Mutations at the interface of a nanobody and a PRC-barrel protein

The starting design is a nanobody (VHH) modelled against a PRC-barrel domain-containing protein from Sphingomonas, with all three CDR loops and part of its framework resting on a mostly nonpolar patch. All structures and outcomes here come from computational prediction, and none has been measured.

Target sequence: MSFRTVMLLAAAATLSPSLGQAQETTSPTPAAVPKKGFALKDRDGKKIGTVDMVSASGVVTFIRDMRIYRVPLATVSTNGRTSTTSLSWAEIRN

Starting design: QVQLVESGGGLVQAGGSLRLSCTASGRTSSIISMAWFRQAPGKEREFLATVLWRTGTTYYMDSVKGRFTISRDKGKNTVYLQMDSLKPEDTAVYYCTAYDLGSGLRQYWGQGTQVTVSS

Structure prediction before any mutation:
């Protein structure tokens, strides 16, 4: 099972000098994070619900078919207004 | 405001074990979870395991479940990754991350530690 990283490998600062290979892990661009209302997709690219919140306990909750489900925050990457978990829906619904 | 430093990487033969450590420093009071990722050459970064900071609850991807164990020591602000039964395909740079929910959700990354598993 693999996961797509959330790291927004952004250029930085233009430093520069330093070319884009400076670091994909040290980008000065803040990482995108899940927010209420974002679509949530599973590992297979299927939309499985809508992000409800990121809790202080370290999980993302989402709403699907009038029920609330949870995935660990660390499994979720975000691009634009779409979040994707590294879990499949089959893993989550159990 | 949070700095993460990984250690414990190195060269190990297939079937062997390594324990990685990652210590958080700075303003750590709002950390809500820590996690390990890895990135092999030419591949996308891959989530491996996470621990929820307050409860100690863990989650693992199937690719490492049973072989890797994440744990934390809140008193030392440290997360560990015990890696057993290592395979050459586990060769990668391993990254620690922390999620902080202070004045807004932020994610911090360490610089990474190289793990090389020889066959």
């Amino acid at each position: 099972m693999s996961f797509r990283t959330v790291m927004l490998l952004a250029a930085a600062a233009t430093l520069s000098p330093s070319l884009g290979q400076a670091q994909e892990t040290t980008s000065p661009t803040p990482a995108a994070v899940p927010k209420k209302g974002f679509a949530l997709k599973d590992r297979d690219g299927k939309k499985i619900g809508t992000v409800d919140m990121v809790s202080a306990s370290g999980v993302v909750t989402f709403i699907r078919d009038m029920r609330i489900y949870r995935v660990p925050l660390a499994t979720v990457s975000t691009n634009g207004r779409t979040s994707t978990t590294s879990l499949s829906w089959a893993e989550i619904r159990n | 405001q949070v700095q993460l430093v990984e250690s414990g990487g190195g060269l190990v033969q297939a079937g062997g074990s390594l324990r990685l450590s990652c210590t958080a420093s700075g303003r750590t009071s709002s950390i809500i979870s820590m996690a390990w990722f890895r990135q092999a050459p030419g591949k996308e970064r891959e989530f491996l395991a996470t621990v929820l900071w307050r409860t100690g609850t863990t989650y693992y991807m199937d690719s490492v479940k049973g072989r890797f164990t994440i744990s934390r020591d809140k008193g030392k602000n440290t997360v560990y990754l015990q890696m057993d039964s290592l395979k050459p395909e586990d060769t990668a740079v391993y990254y620690c991350t922390a999620y902080d929910l202070g004045s807004g959700l932020r994610q911090y990354w360490g610089q990474g530690t190289q793990v090389t598993v020889s066959s």

Residues are numbered sequentially along each chain, not by an antibody scheme. The binder's Phe47, Thr50, Tyr59 and Tyr99 cover the target from Pro72 to Thr75. Binder Ile32, Leu52 and Leu101 lie against the target's Ala56 to Gly58 stretch, while Leu105 meets a cluster of aliphatic side chains. In the framework, Met61 touches target Ser86, and Asp62 sits near the similarly charged target Glu91. Each candidate is compared with the parent sequence, the best design up to that point.

(1) L52V shortens a CDR2 leucine that rests on target Gly58. The candidate ranks far lower than the parent sequence, and no reliable pose is predicted. Glycine offers only backbone to pack against, and valine may lack the reach to cover it.

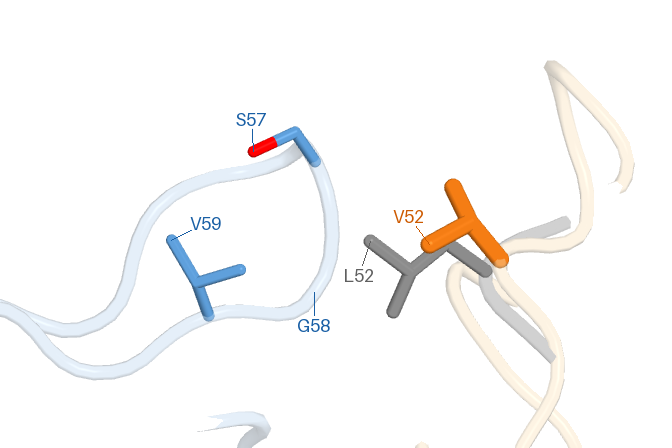
L52V overlaid on the parent pose near target Ser57, Gly58 and Val59, with the old side chain gray, the new one orange and target residues blue. The close-ups each come from a single predicted structure, whose polar contacts are dashed; some don't hold up in repeat predictions, and the text doesn't count them.

(2) L105P replaces the CDR3 leucine that contacts target Val33, Val54 and Leu73. It scores far below the parent sequence, and its placement is uncertain. In this sequence background, the loop may depend on leucine's packing or adapt poorly to proline's constrained backbone.

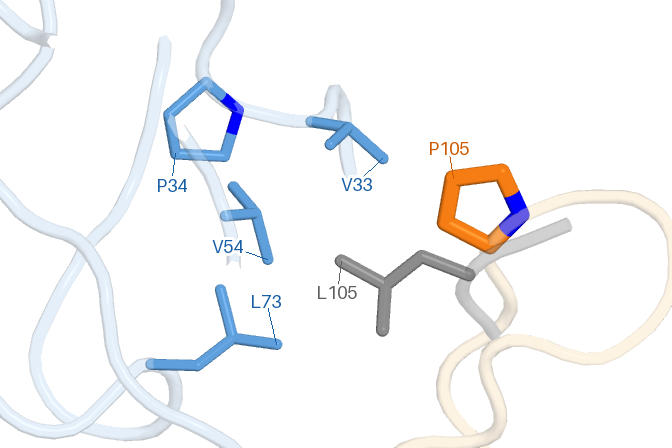
L105P with target Val33, Pro34, Val54 and Leu73.

(3) Q107E puts a negative charge at a CDR3 position that only grazes target Ala31. The mutation is predicted to weaken binding greatly, and no dependable complex emerges. So slight a contact does not explain the result.

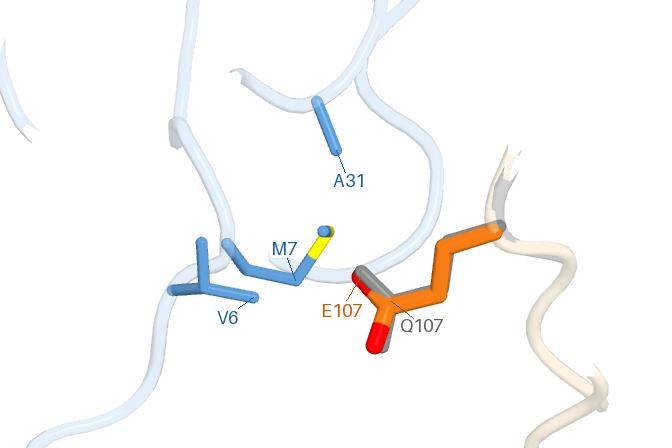
Q107E overlaid on the parent pose near target Val6, Met7 and Ala31.

(4) L105M places methionine where the CDR3 leucine meets target Val33, Val54 and Leu73. This candidate ranks far worse and has no well-defined pose. Both residues are hydrophobic, so the difference may lie in methionine's length and flexibility.

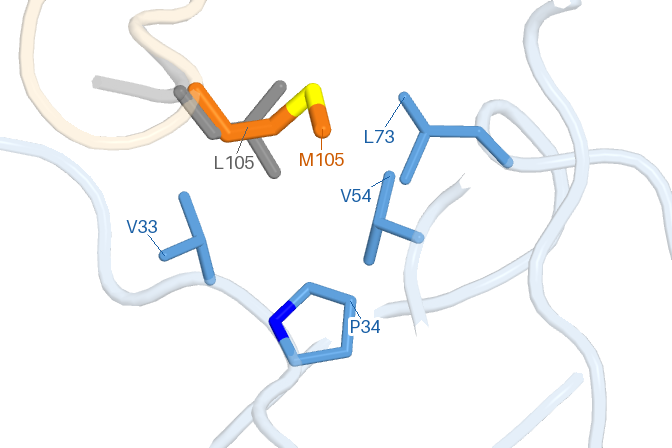
L105M overlaid on the parent pose near target Val33, Val54 and Leu73.

(5) L101Y exchanges the CDR3 leucine lying against target Ala56 for tyrosine. It ranks much lower than the parent sequence. The binder cannot be placed reliably, perhaps because the rigid ring needs more room than the site offers.

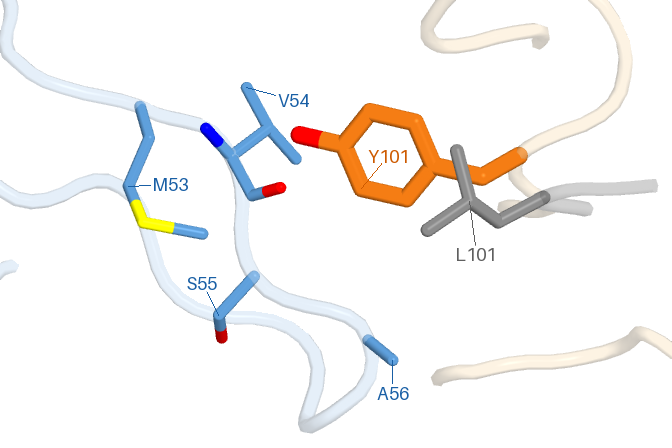
L101Y overlaid on the parent pose near target Met53 to Ala56.

(6) Y59D and Y99F alter two tyrosines, one in CDR2 against target Pro72 and one in CDR3 against target Leu73 and Ala74. Together they score far below the parent sequence, leaving the interface unresolved. Aspartate gives up the ring that covers the proline, a plausible cost, but the two effects cannot be separated.

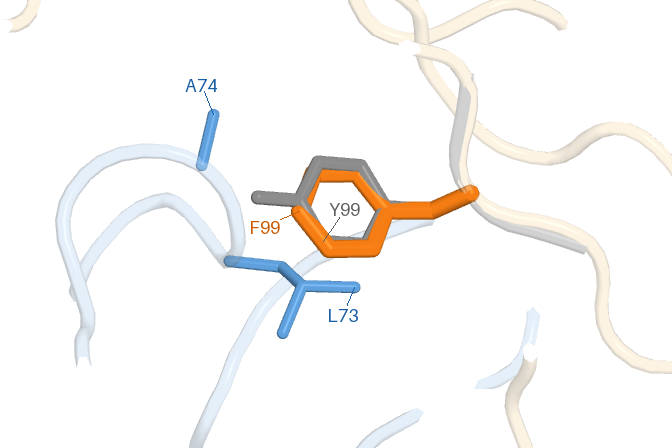
Y99F overlaid on the parent pose near target Leu73 and Ala74.

(7) Y59L changes only the CDR2 tyrosine on target Pro72. Predicted binding weakens sharply, with no trustworthy pose. Aromatic rings often stack well on proline, and leucine may be a poor substitute for that flat face.

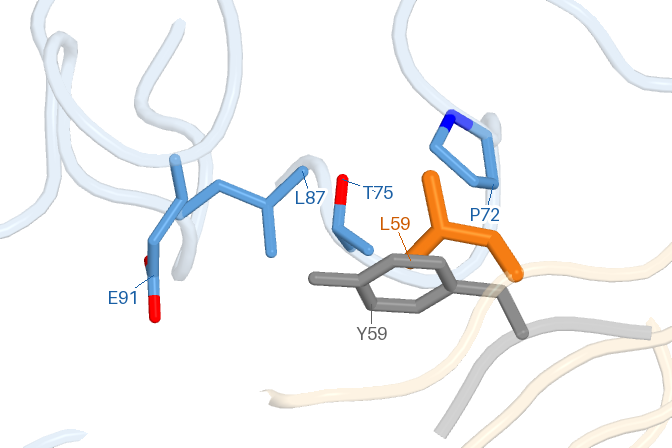
Y59L with target Pro72, Thr75, Leu87 and Glu91.

(8) S33F enlarges a CDR1 serine that has no consistent target contact, and Y59K replaces the ring on target Pro72. The pair ranks far worse and yields no convincing complex. Losing the ring fits the result of candidate 7, although crowding by phenylalanine could also contribute.

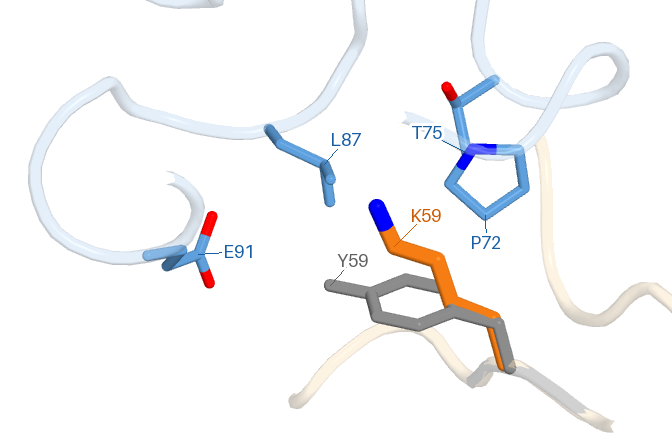
Y59K overlaid on the parent pose near target Pro72, Thr75, Leu87 and Glu91.

(9) I32V trims the CDR1 residue touching target Ala56 and Gly58, and Y99I replaces the CDR3 tyrosine on target Leu73 and Ala74. The candidate ranks far higher and becomes the parent sequence. In a shifted pose, Val32 retains only Gly58, while Ile99 keeps both partners. Binder Phe47 gains target Leu87, binder Leu52 gains target Val59, and binder Asp62 forms a backbone hydrogen bond to target Glu91. Binder Phe47 and Thr50 leave target Ala74, and binder Met61 leaves target Ser86. Smaller side chains may let the surfaces settle together better, though neither mutation can be credited alone.

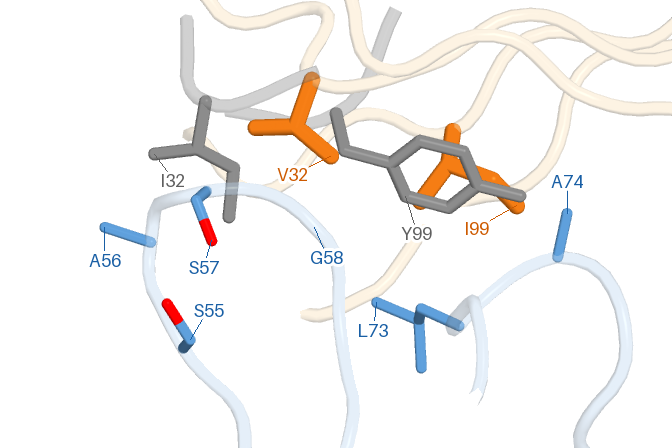
I32V and Y99I with target Ser55 to Gly58, Leu73 and Ala74.

(10) Q107S shortens the CDR3 glutamine, whose backbone now hydrogen bonds to that of target Thr29. It ranks lower than the parent sequence. Ser107 makes no lasting contact, and the pose moves, separating binder Phe47, Leu52 and Leu101 from target Leu87, Gly58 and Leu73, respectively. Serine could form the same backbone bond, so glutamine may help indirectly by positioning the loop.

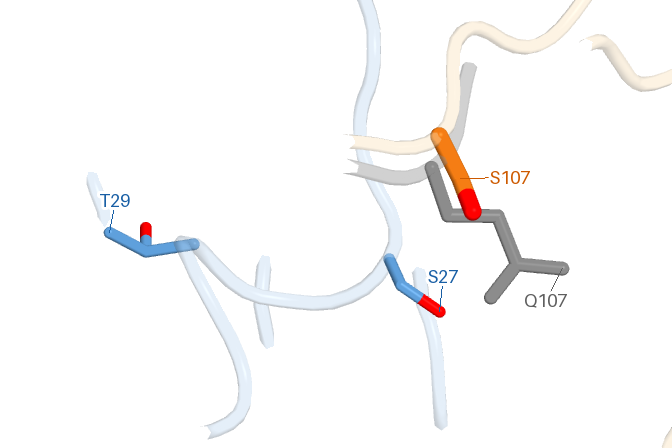
Q107S with target Ser27 and Thr29.

(11) A35L enlarges a CDR1 alanine that brushes target Ala74. It comes with L105M, at a leucine that touches target Ala31, Val33 and Leu73 and shares a backbone hydrogen bond with Ala31. The candidate scores far below the parent sequence and lacks a reliable pose. Methionine may again be unsuitable, and the effect of Leu35 is not isolated.

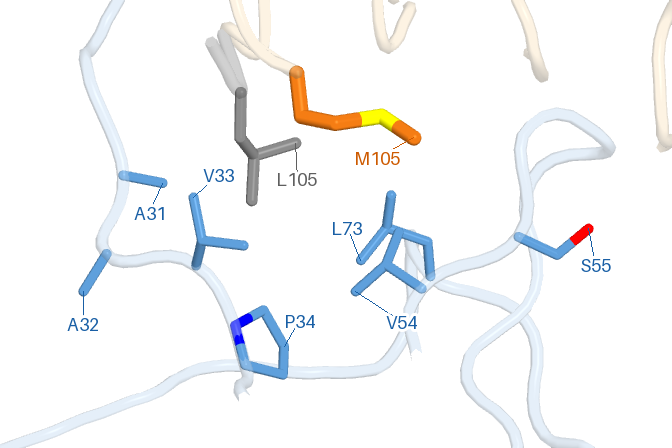
L105M overlaid on the parent pose near target Ala31, Val33, Val54 and Leu73.

(12) Y108Q replaces the CDR3 tyrosine lying on target Pro28. The result ranks far worse. Gln108 finds no stable partner, and as the pose shifts, binder Val32, Leu52 and Leu101 lose target Gly58, Val59 and Leu73, respectively. The ring's contact with proline probably helps hold the wider interface in place.

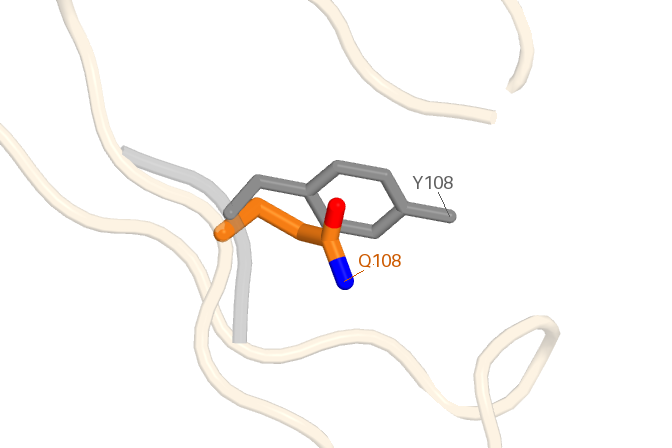
Y108Q with the parent binder overlaid on the new pose and no target residue near enough to draw.

(13) S33R introduces arginine at the CDR1 serine, which now lightly touches target Ala74. It is predicted to weaken binding substantially, and the binder's position becomes uncertain. A long, charged side chain may not fit beside this nonpolar surface.

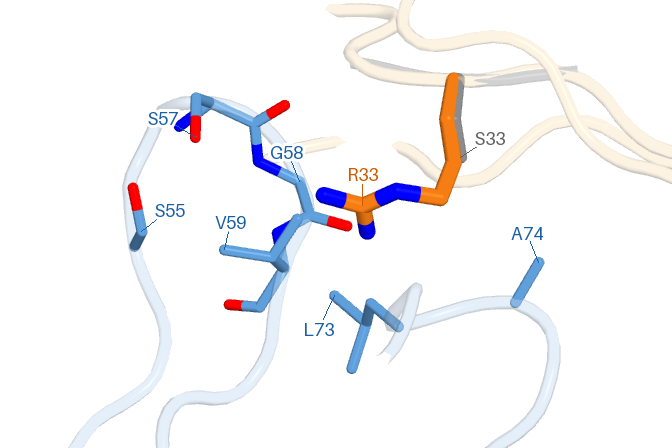
S33R overlaid on the parent pose near target Gly58, Val59, Leu73 and Ala74.

(14) L101Y and L105N replace two CDR3 leucines that contact target Leu73, the second also engaging target Ala31 and Val33. This combination ranks far lower, with no dependable interface. Tyrosine fared poorly in candidate 5, and polar asparagine may suit the aliphatic cluster badly, so either could be responsible.

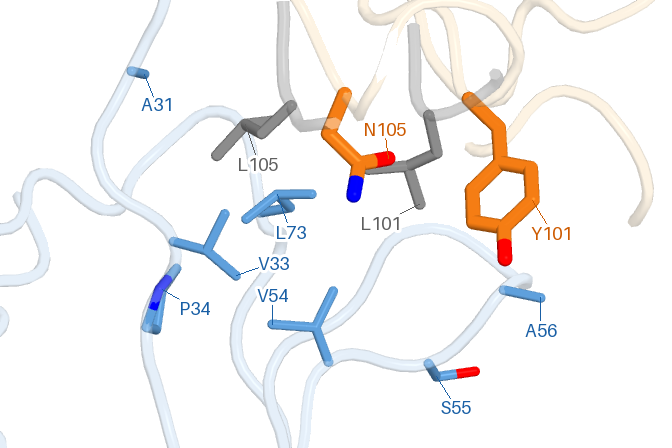
L101Y and L105N overlaid on the parent pose near target Ala31, Val33, Val54 and Leu73.

(15) L105P, now alongside Val32 and Ile99, replaces the leucine that contacts target Ala31, Val33 and Leu73 and hydrogen bonds to the Ala31 backbone. The candidate scores above the parent sequence and takes its place. Pro105 only skims target Val33, and the pose shifts. Binder Val32 gains target Ala56, and binder Phe47 and Thr50 return to target Ala74, while the three contacts gained by Phe47, Leu52 and Asp62 in candidate 9 disappear. Proline's own contact does not explain the gain, which may come from a reshaped CDR3. The contrast with candidate 2 shows that its effect depends on I32V, Y99I or both.

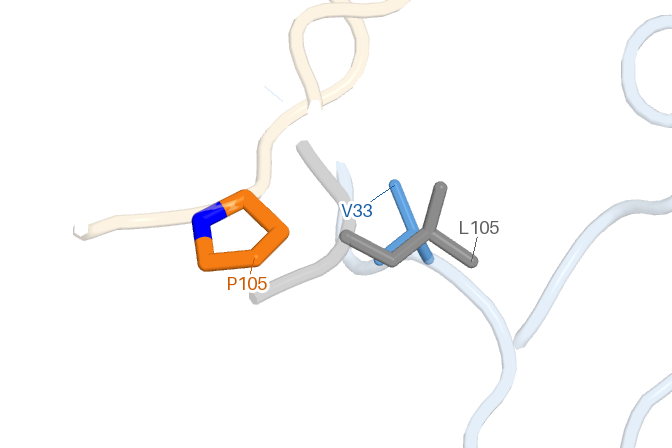
L105P beside target Val33, with the parent binder overlaid on the new pose.

(16) R106F substitutes phenylalanine for the CDR3 arginine resting on target Pro30. It ranks far worse than the parent sequence and cannot be placed with confidence. Arginine may pack with its flexible stem while keeping its charged tip in water, which phenylalanine cannot mimic.

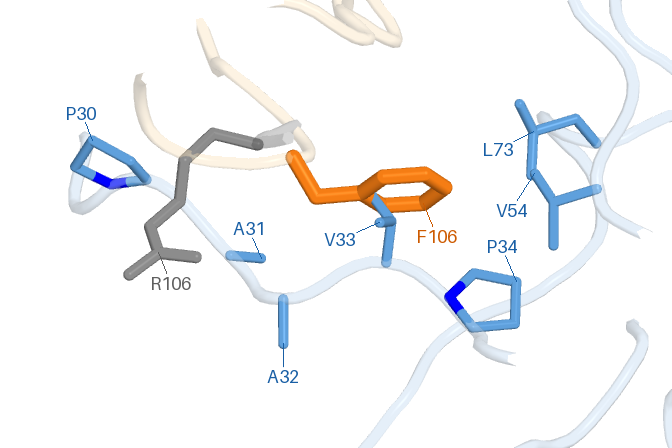
R106F overlaid on the parent pose near target Pro30 to Pro34, Val54 and Leu73.

The best design is candidate 15, carrying I32V, Y99I and L105P. It ranks far higher than the starting design, and its interface is predicted with confidence.

Final design: QVQLVESGGGLVQAGGSLRLSCTASGRTSSIVSMAWFRQAPGKEREFLATVLWRTGTTYYMDSVKGRFTISRDKGKNTVYLQMDSLKPEDTAVYYCTAIDLGSGPRQYWGQGTQVTVSS

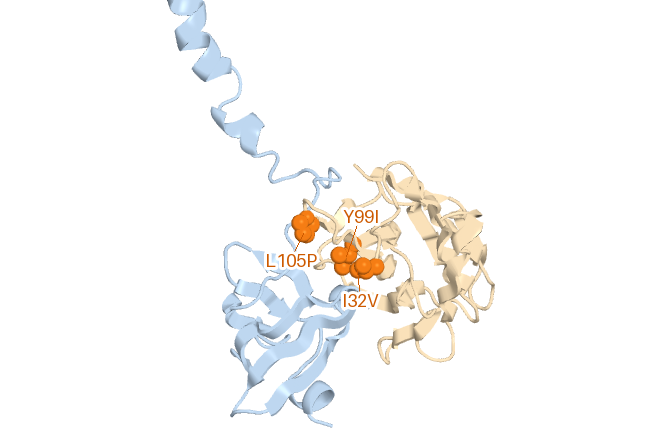
The final complex, with the target pale blue, the binder pale orange and the side chains changed by I32V, Y99I and L105P as orange spheres.

Against this target, the predictions favor closely fitted nonpolar contacts in three areas. On the target's Pro72 to Thr75 segment, the binder places aromatic Phe47 and Tyr59, small Thr50 and aliphatic Ile99. Binder Val32 and Leu52 cover the area around target Gly58, with binder Leu101 bridging target Val54 and Leu73, and leucine is preferred to the alternatives tested at 52 and 101. Along the target's proline-rich loop, binder Arg106 and Tyr108 meet Pro30, binder Trp109 meets Pro28, and binder Gln107 pairs its backbone with that of Ala31.

The predictions favor Val32 and Ile99 as a pair, and proline at 105 only in the background that carries them. They disfavor removing the rings at binder positions 59 and 108, putting glutamate or serine at 107, and adding bulk at 33 or 101. Hydrophobicity alone is a poor guide, since valine at 52, leucine at 59, methionine at 105 and phenylalanine at 106 are each predicted to weaken binding greatly.